Minibinder variants against the E. coli chitobiose EIIB component

The target is the N,N'-diacetylchitobiose-specific EIIB component of the Escherichia coli PTS system.

Target sequence: MEKKHIYLFCSAGMSTSLLVSKMRAQAEKYEVPVIIEAFPETLAGEKGQNADVVLLGPQIAYMLPEIQRLLPNKPVEVIDSLLYGKVDGLGVLKAAVAAIKKAAAN

Starting binder, the first reference: SEEEERRYLSPRARRRLLEEYRRGGVRGAVRWIERMYEVLVEVNFDPELIDAFLRLSRRFLRRIQ

This is the structural model for those sequences.
Amino acid sequence: MEKKHIYLFCSAGMSTSLLVSKMRAQAEKYEVPVIIEAFPETLAGEKGQNADVVLLGPQIAYMLPEIQRLLPNKPVEVIDSLLYGKVDGLGVLKAAVAAIKKAAAN
Amino acid sequence: SEEEERRYLSPRARRRLLEEYRRGGVRGAVRWIERMYEVLVEVNFDPELIDAFLRLSRRFLRRIQ
């Protein structure tokens, strides 16, 4: 099975690495074929071209319309602020997979 | 088959199922299998893996009883 790319974009310096680590642990636990990576928000247009889903940290939610315009054929979602604040790796993973499945449903 | 189990029921999954069985008997193990299945349906893209997990986990549980 070909792996799906889940790319997160957040403003610099905050707990994105912990959230990604927890998401990866859950993906391993449930054998989900995904690659999960995080990047600075300034790379969203460039890195997002290779994503199957783009997730934005809630602090950059204001960027959603611009990023959707740059990536019109990609699912782009803002991470739920409660899930982000709780560092809920499984919750964010579930949301990412649901977005990928919805985008693939034709 | 042993190859099917190796492919779809990892050593980690088997260890965890055995732990749950030791902790809560058959009912504890079944509860864990069902919780795993519910999450797999939500987060996995491979229907063969999802179906095989349920079938093979139940078979493994029968063997260790």

All structures and outcomes here come from computed predictions, and none has been measured.

Design 1 changes binder leucine 40 and valine 43, both in helix 3, to tyrosine: a worse binder by prediction. Neither this design nor the start can be placed reliably on the target, so no contacts explain the cost of the two larger rings.

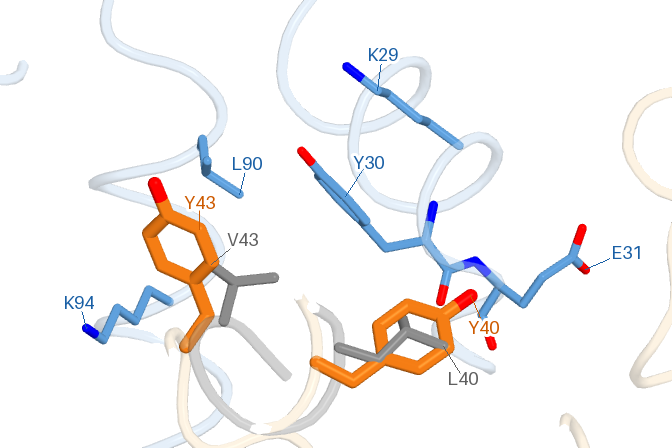
Leucine 40 and valine 43 to tyrosine, with the old binder overlaid on the new pose, old side chains in gray, new ones in orange, and target residues including Tyr30, Leu90 and Lys94 in blue. Each close-up shows one of several predicted models, with close polar atoms joined by dashes; the text goes by what most predictions agree on, which may be fewer bonds.

Design 2, the variant with arginine 16 to aspartate in helix 2 and valine 39 to leucine in helix 3, loses predicted affinity. Its placement is also uncertain, and the charge reversal cannot be separated from the added bulk. The start remains the reference.

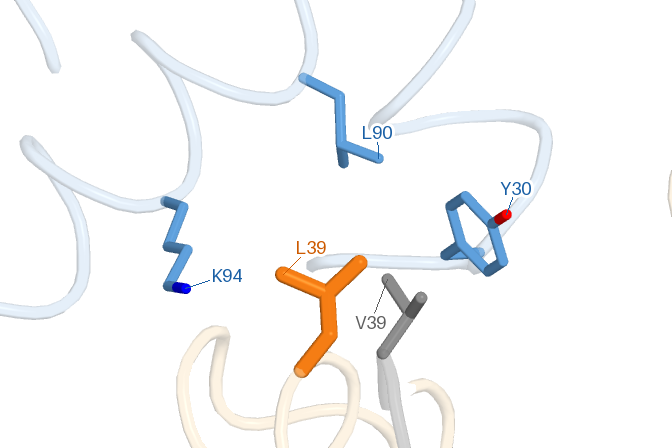
Valine 39 to leucine, near target Tyr30, Leu90 and Lys94.

Upon mutation of loop asparagine 44 to glutamine in design 3, the complex is predicted to form far more readily. The binder now has a well-defined position, in which Gln44 hydrogen bonds to the backbone of target Tyr30 and Glu31 while its own backbone bonds to target Lys101. One extra methylene may let the amide reach partners that asparagine cannot. This design becomes the reference.

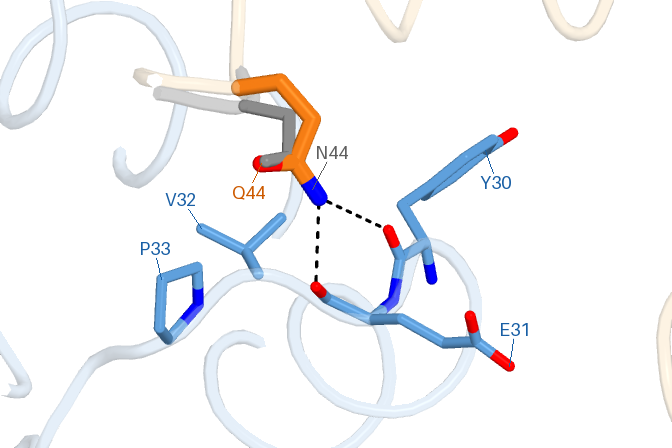
Asparagine 44 to glutamine, beside target Tyr30, Glu31, Val32 and Pro33.

Design 4 changes valine 41 to lysine in helix 3 and leucine 49 to tyrosine in helix 4: essentially no change in predicted binding. Position 41 keeps its hydrogen bond to target Lys101, which it makes through the backbone. Tyr49 bonds to target Glu31 where leucine had no lasting contact, but with no net benefit, so neither mutation is kept.

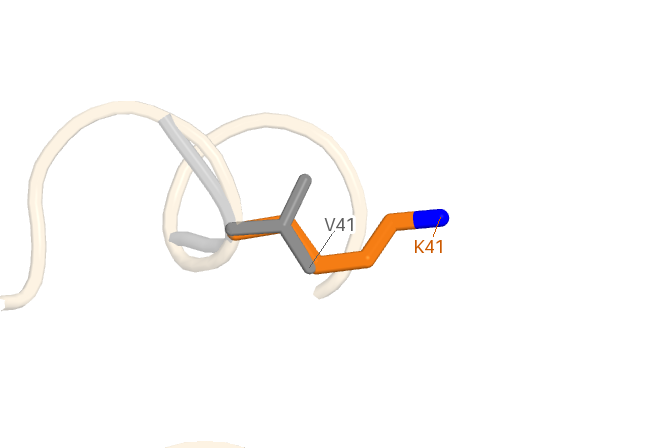
Valine 41 to lysine, with no target residue close enough to draw.

Design 5, with valine 39 to leucine and valine 41 to tryptophan, loses a great deal of predicted affinity. In the reference, Val39 rests against target Tyr30 and the Val41 backbone bonds to target Lys101, whereas the variant has no reliable placement. Extra bulk on helix 3 may disturb the fit, though either mutation could be responsible.

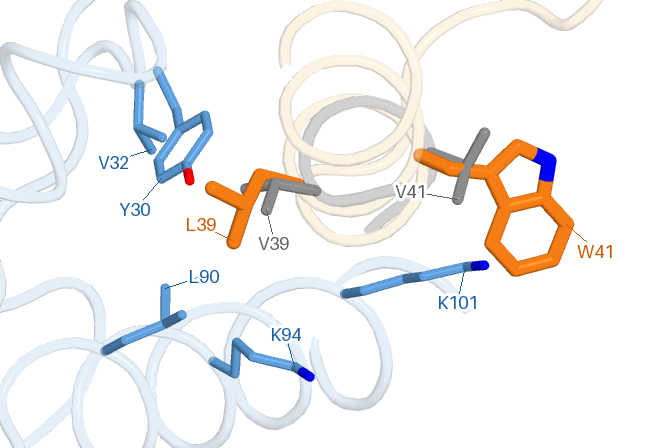
Valine 39 to leucine and valine 41 to tryptophan, with the old binder overlaid on the new pose near target Tyr30, Lys94 and Lys101.

With proline 11 to alanine in helix 2 and loop phenylalanine 45 to leucine, design 6 is expected to form the complex less readily. Neither residue at position 11 touches the target consistently. Phe45 lies against target Lys4, Pro33, Val34, Val97, Ile100 and Lys101, and leucine trades Val34 for Met1. Binder Leu40 and Gln44 also lose their contacts with target Tyr30, and Val41 its bond to Lys101, suggesting that the aromatic ring helps seat the neighboring segment.

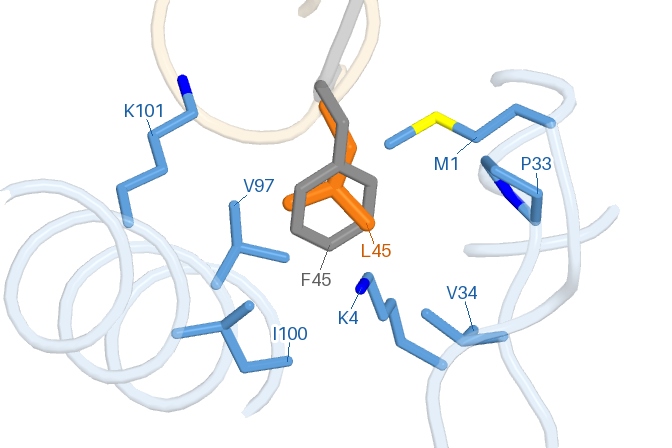
Phenylalanine 45 to leucine, among target residues including Lys4, Pro33, Val34 and Val97.

Design 7 changes arginine 15 to serine in helix 2: a far worse binder by prediction. Arg15 has no persistent contact with the target, yet without it the binder has no dependable position. The contacts do not explain this, although a role in the binder's fold or charge is possible.

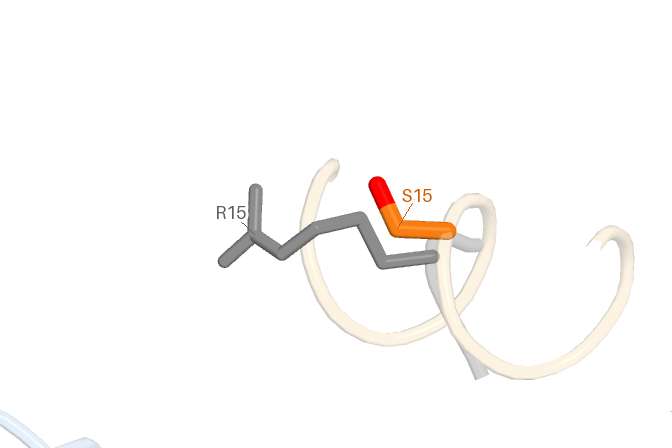
Arginine 15 to serine, with the old binder overlaid on the new pose and no target residue in drawing range.

Design 8, the variant with glutamine 44 to histidine and phenylalanine 45 to glutamate, suffers a large loss of predicted affinity. It replaces both the amide that bonds to the target backbone and the ring that covers a largely nonpolar patch, and its placement becomes uncertain. Burying a carboxylate near target Val97 and Ile100 is probably costly, but the histidine may contribute too.

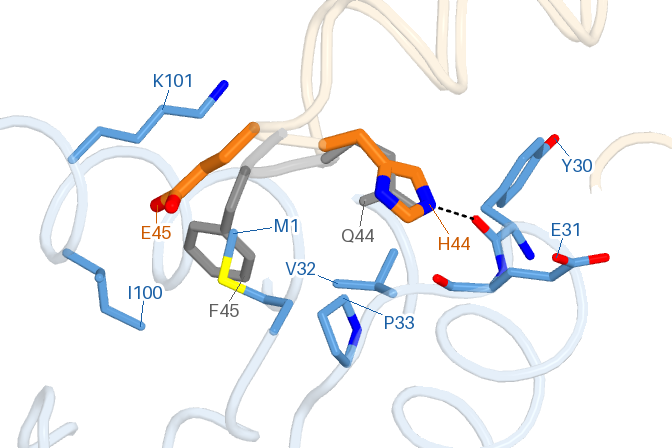
Glutamine 44 to histidine and phenylalanine 45 to glutamate, near target Tyr30, Glu31, Pro33 and Lys101.

Upon mutation of loop serine 10 to histidine and valine 43 to tyrosine in design 9, the modelled complex forms far less readily. In the reference, Ser10 hydrogen bonds to target Glu31, and Val43 nestles among target Tyr30, Val32, Leu93 and Lys94. The variant finds no clear binding position, perhaps because one or both sites lack room for a ring.

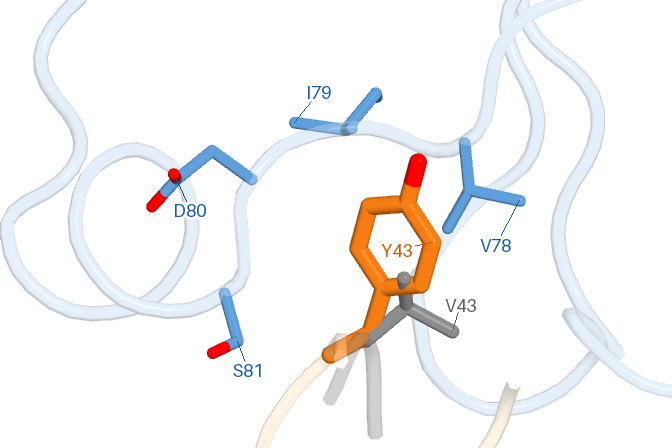
Valine 43 to tyrosine, with the old binder overlaid on the new pose near target Val78, Ile79, Asp80 and Ser81.

Design 10, with valine 39 to aspartate and phenylalanine 45 to leucine, drops sharply in predicted affinity. Asp39 stays against target Tyr30, adding a hydrogen bond to it and a salt bridge to target Lys94, while Leu45 exchanges target Val34 and Ile100 for Met1 and Val32. Binder Val43 shifts from target Lys94 to Leu90, and Ser10 loses its bond to target Glu31. The new polar contacts may not repay the cost of stripping water from aspartate, and the missing ring may matter as well.

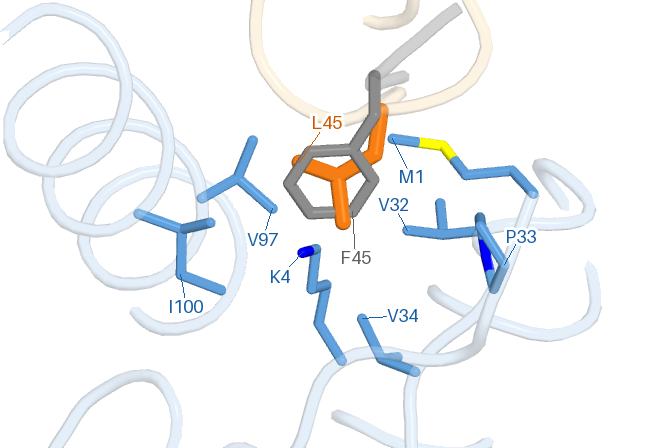
Phenylalanine 45 to leucine, near target Met1, Lys4, Val32, Pro33 and Val97.

Design 11 changes glutamate 42 to glutamine and valine 43 to methionine, both in helix 3: a much worse binder as computed. Glu42 forms a salt bridge with target Lys94 that neutral glutamine cannot make, and methionine is longer than the valine it replaces. Either could explain why the binder no longer settles in a clear position. Design 3 is still the reference.

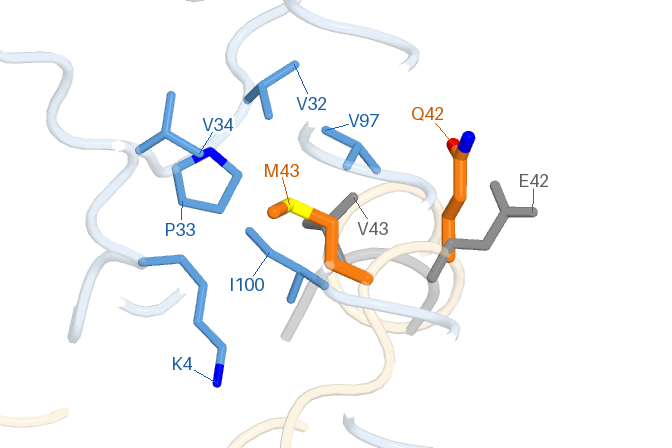
Glutamate 42 to glutamine and valine 43 to methionine, with the old binder overlaid on the new pose near target Val32, Pro33 and Val97.

With the loop mutations phenylalanine 45 to tyrosine and aspartate 46 to isoleucine, design 12 is predicted to form the complex more readily. Tyr45 holds a ring against target Lys4, Val32, Pro33 and Lys101, giving up Val34, Val97 and Ile100 but adding hydrogen bonds to the backbone of Lys4 and Pro33. Ile46 only grazes target Pro33, much as aspartate grazed Met1. Elsewhere, binder Val39 reaches target Leu90, and Gln44 loses its bond to target Tyr30. The tyrosine hydroxyl is a plausible source of the gain, but its effect is not isolated. Both mutations enter the reference.

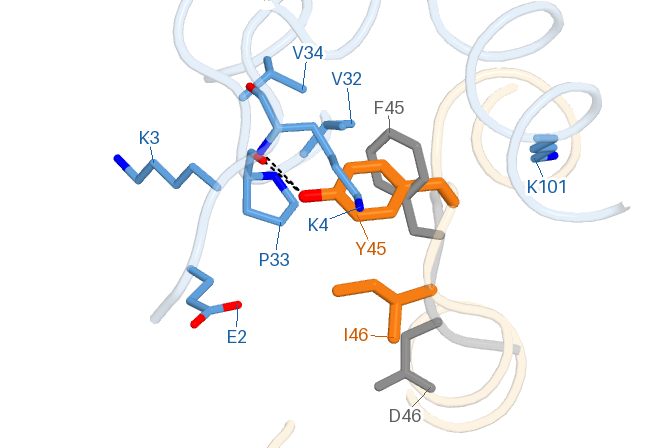
Phenylalanine 45 to tyrosine and aspartate 46 to isoleucine, near target Lys4, Val32, Pro33 and Lys101.

Design 13 applies valine 41 to lysine and leucine 49 to tyrosine to this reference: a worse binder by prediction. Again Lys41 retains the backbone bond to target Lys101, and Tyr49 adds a bond to target Glu31. Binder Val39 loses target Leu90, while other contacts appear, including a bond from binder Arg12 to the backbone of target Glu28. These shifts do not clearly explain why a previously neutral pair now carries a cost, and the pair is dropped.

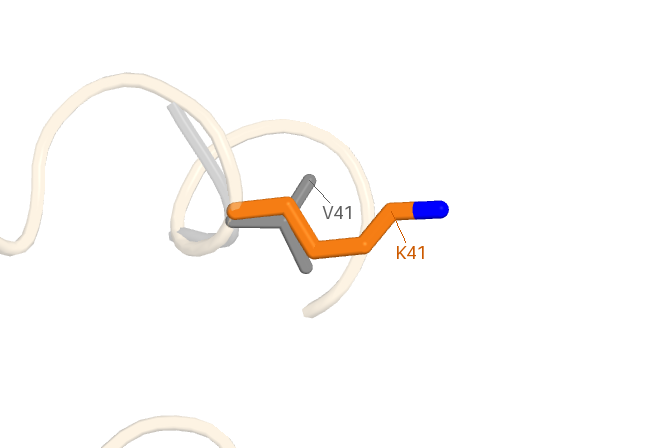
Valine 41 to lysine, with no target residue near enough to show.

Design 14, the variant with alanine 13 to leucine in helix 2 and valine 41 to lysine, gains predicted affinity. Leu13 lies against target Glu31, which alanine scarcely reached, and Lys41 keeps the backbone bond to target Lys101. Binder Arg12 gains a bond to the backbone of target Glu28, while Gln44 loses its bond to Glu31. Fuller packing by leucine may help, though neither mutation is tested alone. Both are carried into the reference.

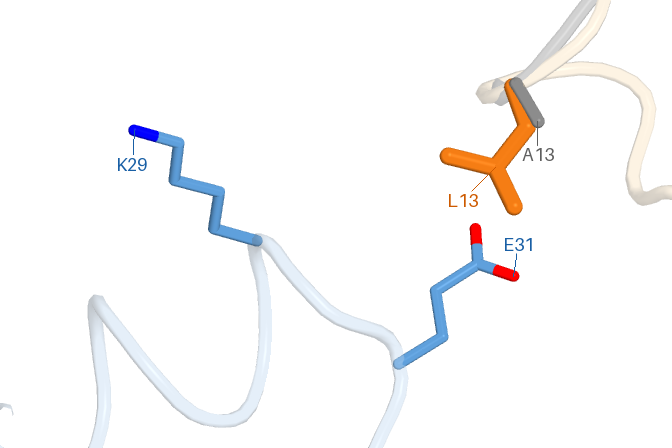
Alanine 13 to leucine, beside target Lys29 and Glu31.

Upon mutation of valine 39 to lysine in design 15, the modelled complex forms less readily. Lys39 touches target Leu90 as well as Tyr30, and the binder loop gains some contacts. However, binder Val43 loses target Leu93 and Lys94, and Lys41 loses its bond to target Lys101. A long, positive side chain near target Lys94 may push helix 3 out of place, and the mutation is not kept.

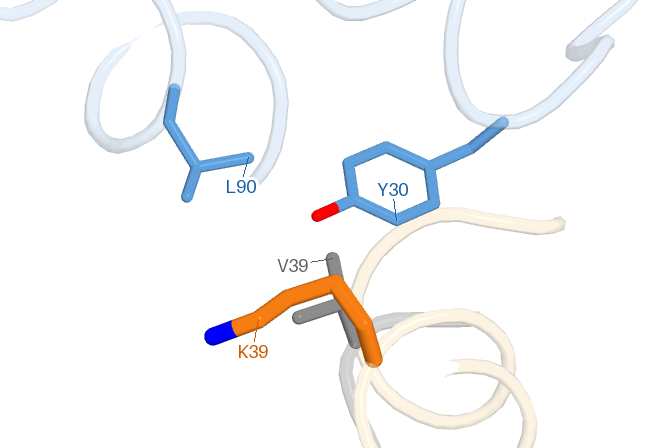
Valine 39 to lysine, beside target Tyr30 and Leu90.

Design 14 is the best overall and is predicted to bind far better than the start. It carries alanine 13 to leucine, valine 41 to lysine, asparagine 44 to glutamine, phenylalanine 45 to tyrosine and aspartate 46 to isoleucine.

Final binder: SEEEERRYLSPRLRRRLLEEYRRGGVRGAVRWIERMYEVLKEVQYIPELIDAFLRLSRRFLRRIQ

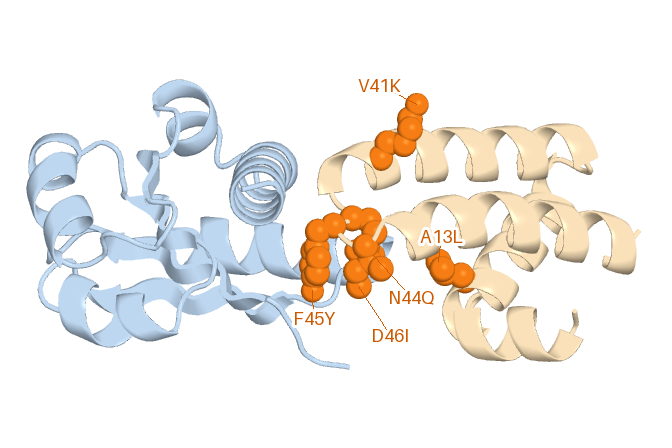
The whole final complex, with the target in pale blue, the binder in pale orange and side chains that differ from the start as orange spheres.

The predictions favor a binder whose helix 3 presents nonpolar Met36, Val39, Leu40 and Val43 to target Tyr30, with compact valines at 39 and 43 and an acidic residue at 42 to pair with target Lys94. In the following loop they favor glutamine at 44, although its side-chain bonds do not persist in the final design, and an aromatic ring at 45, best as a tyrosine that bonds to the target backbone, accompanied by Ile46. The binder backbone at 41 and 44 holds target Lys101, while polar Ser10, positive Arg12 and nonpolar Leu13 gather around target Glu31.

Designs with larger or charged residues at 39, larger ones at 43, or no ring at 45 all fare worse in the predictions, though most carry a second mutation. Replacing binder Arg15 with serine is also strongly disfavored, despite its lack of lasting target contact. An added hydrogen bond or salt bridge does not by itself promise better predicted binding.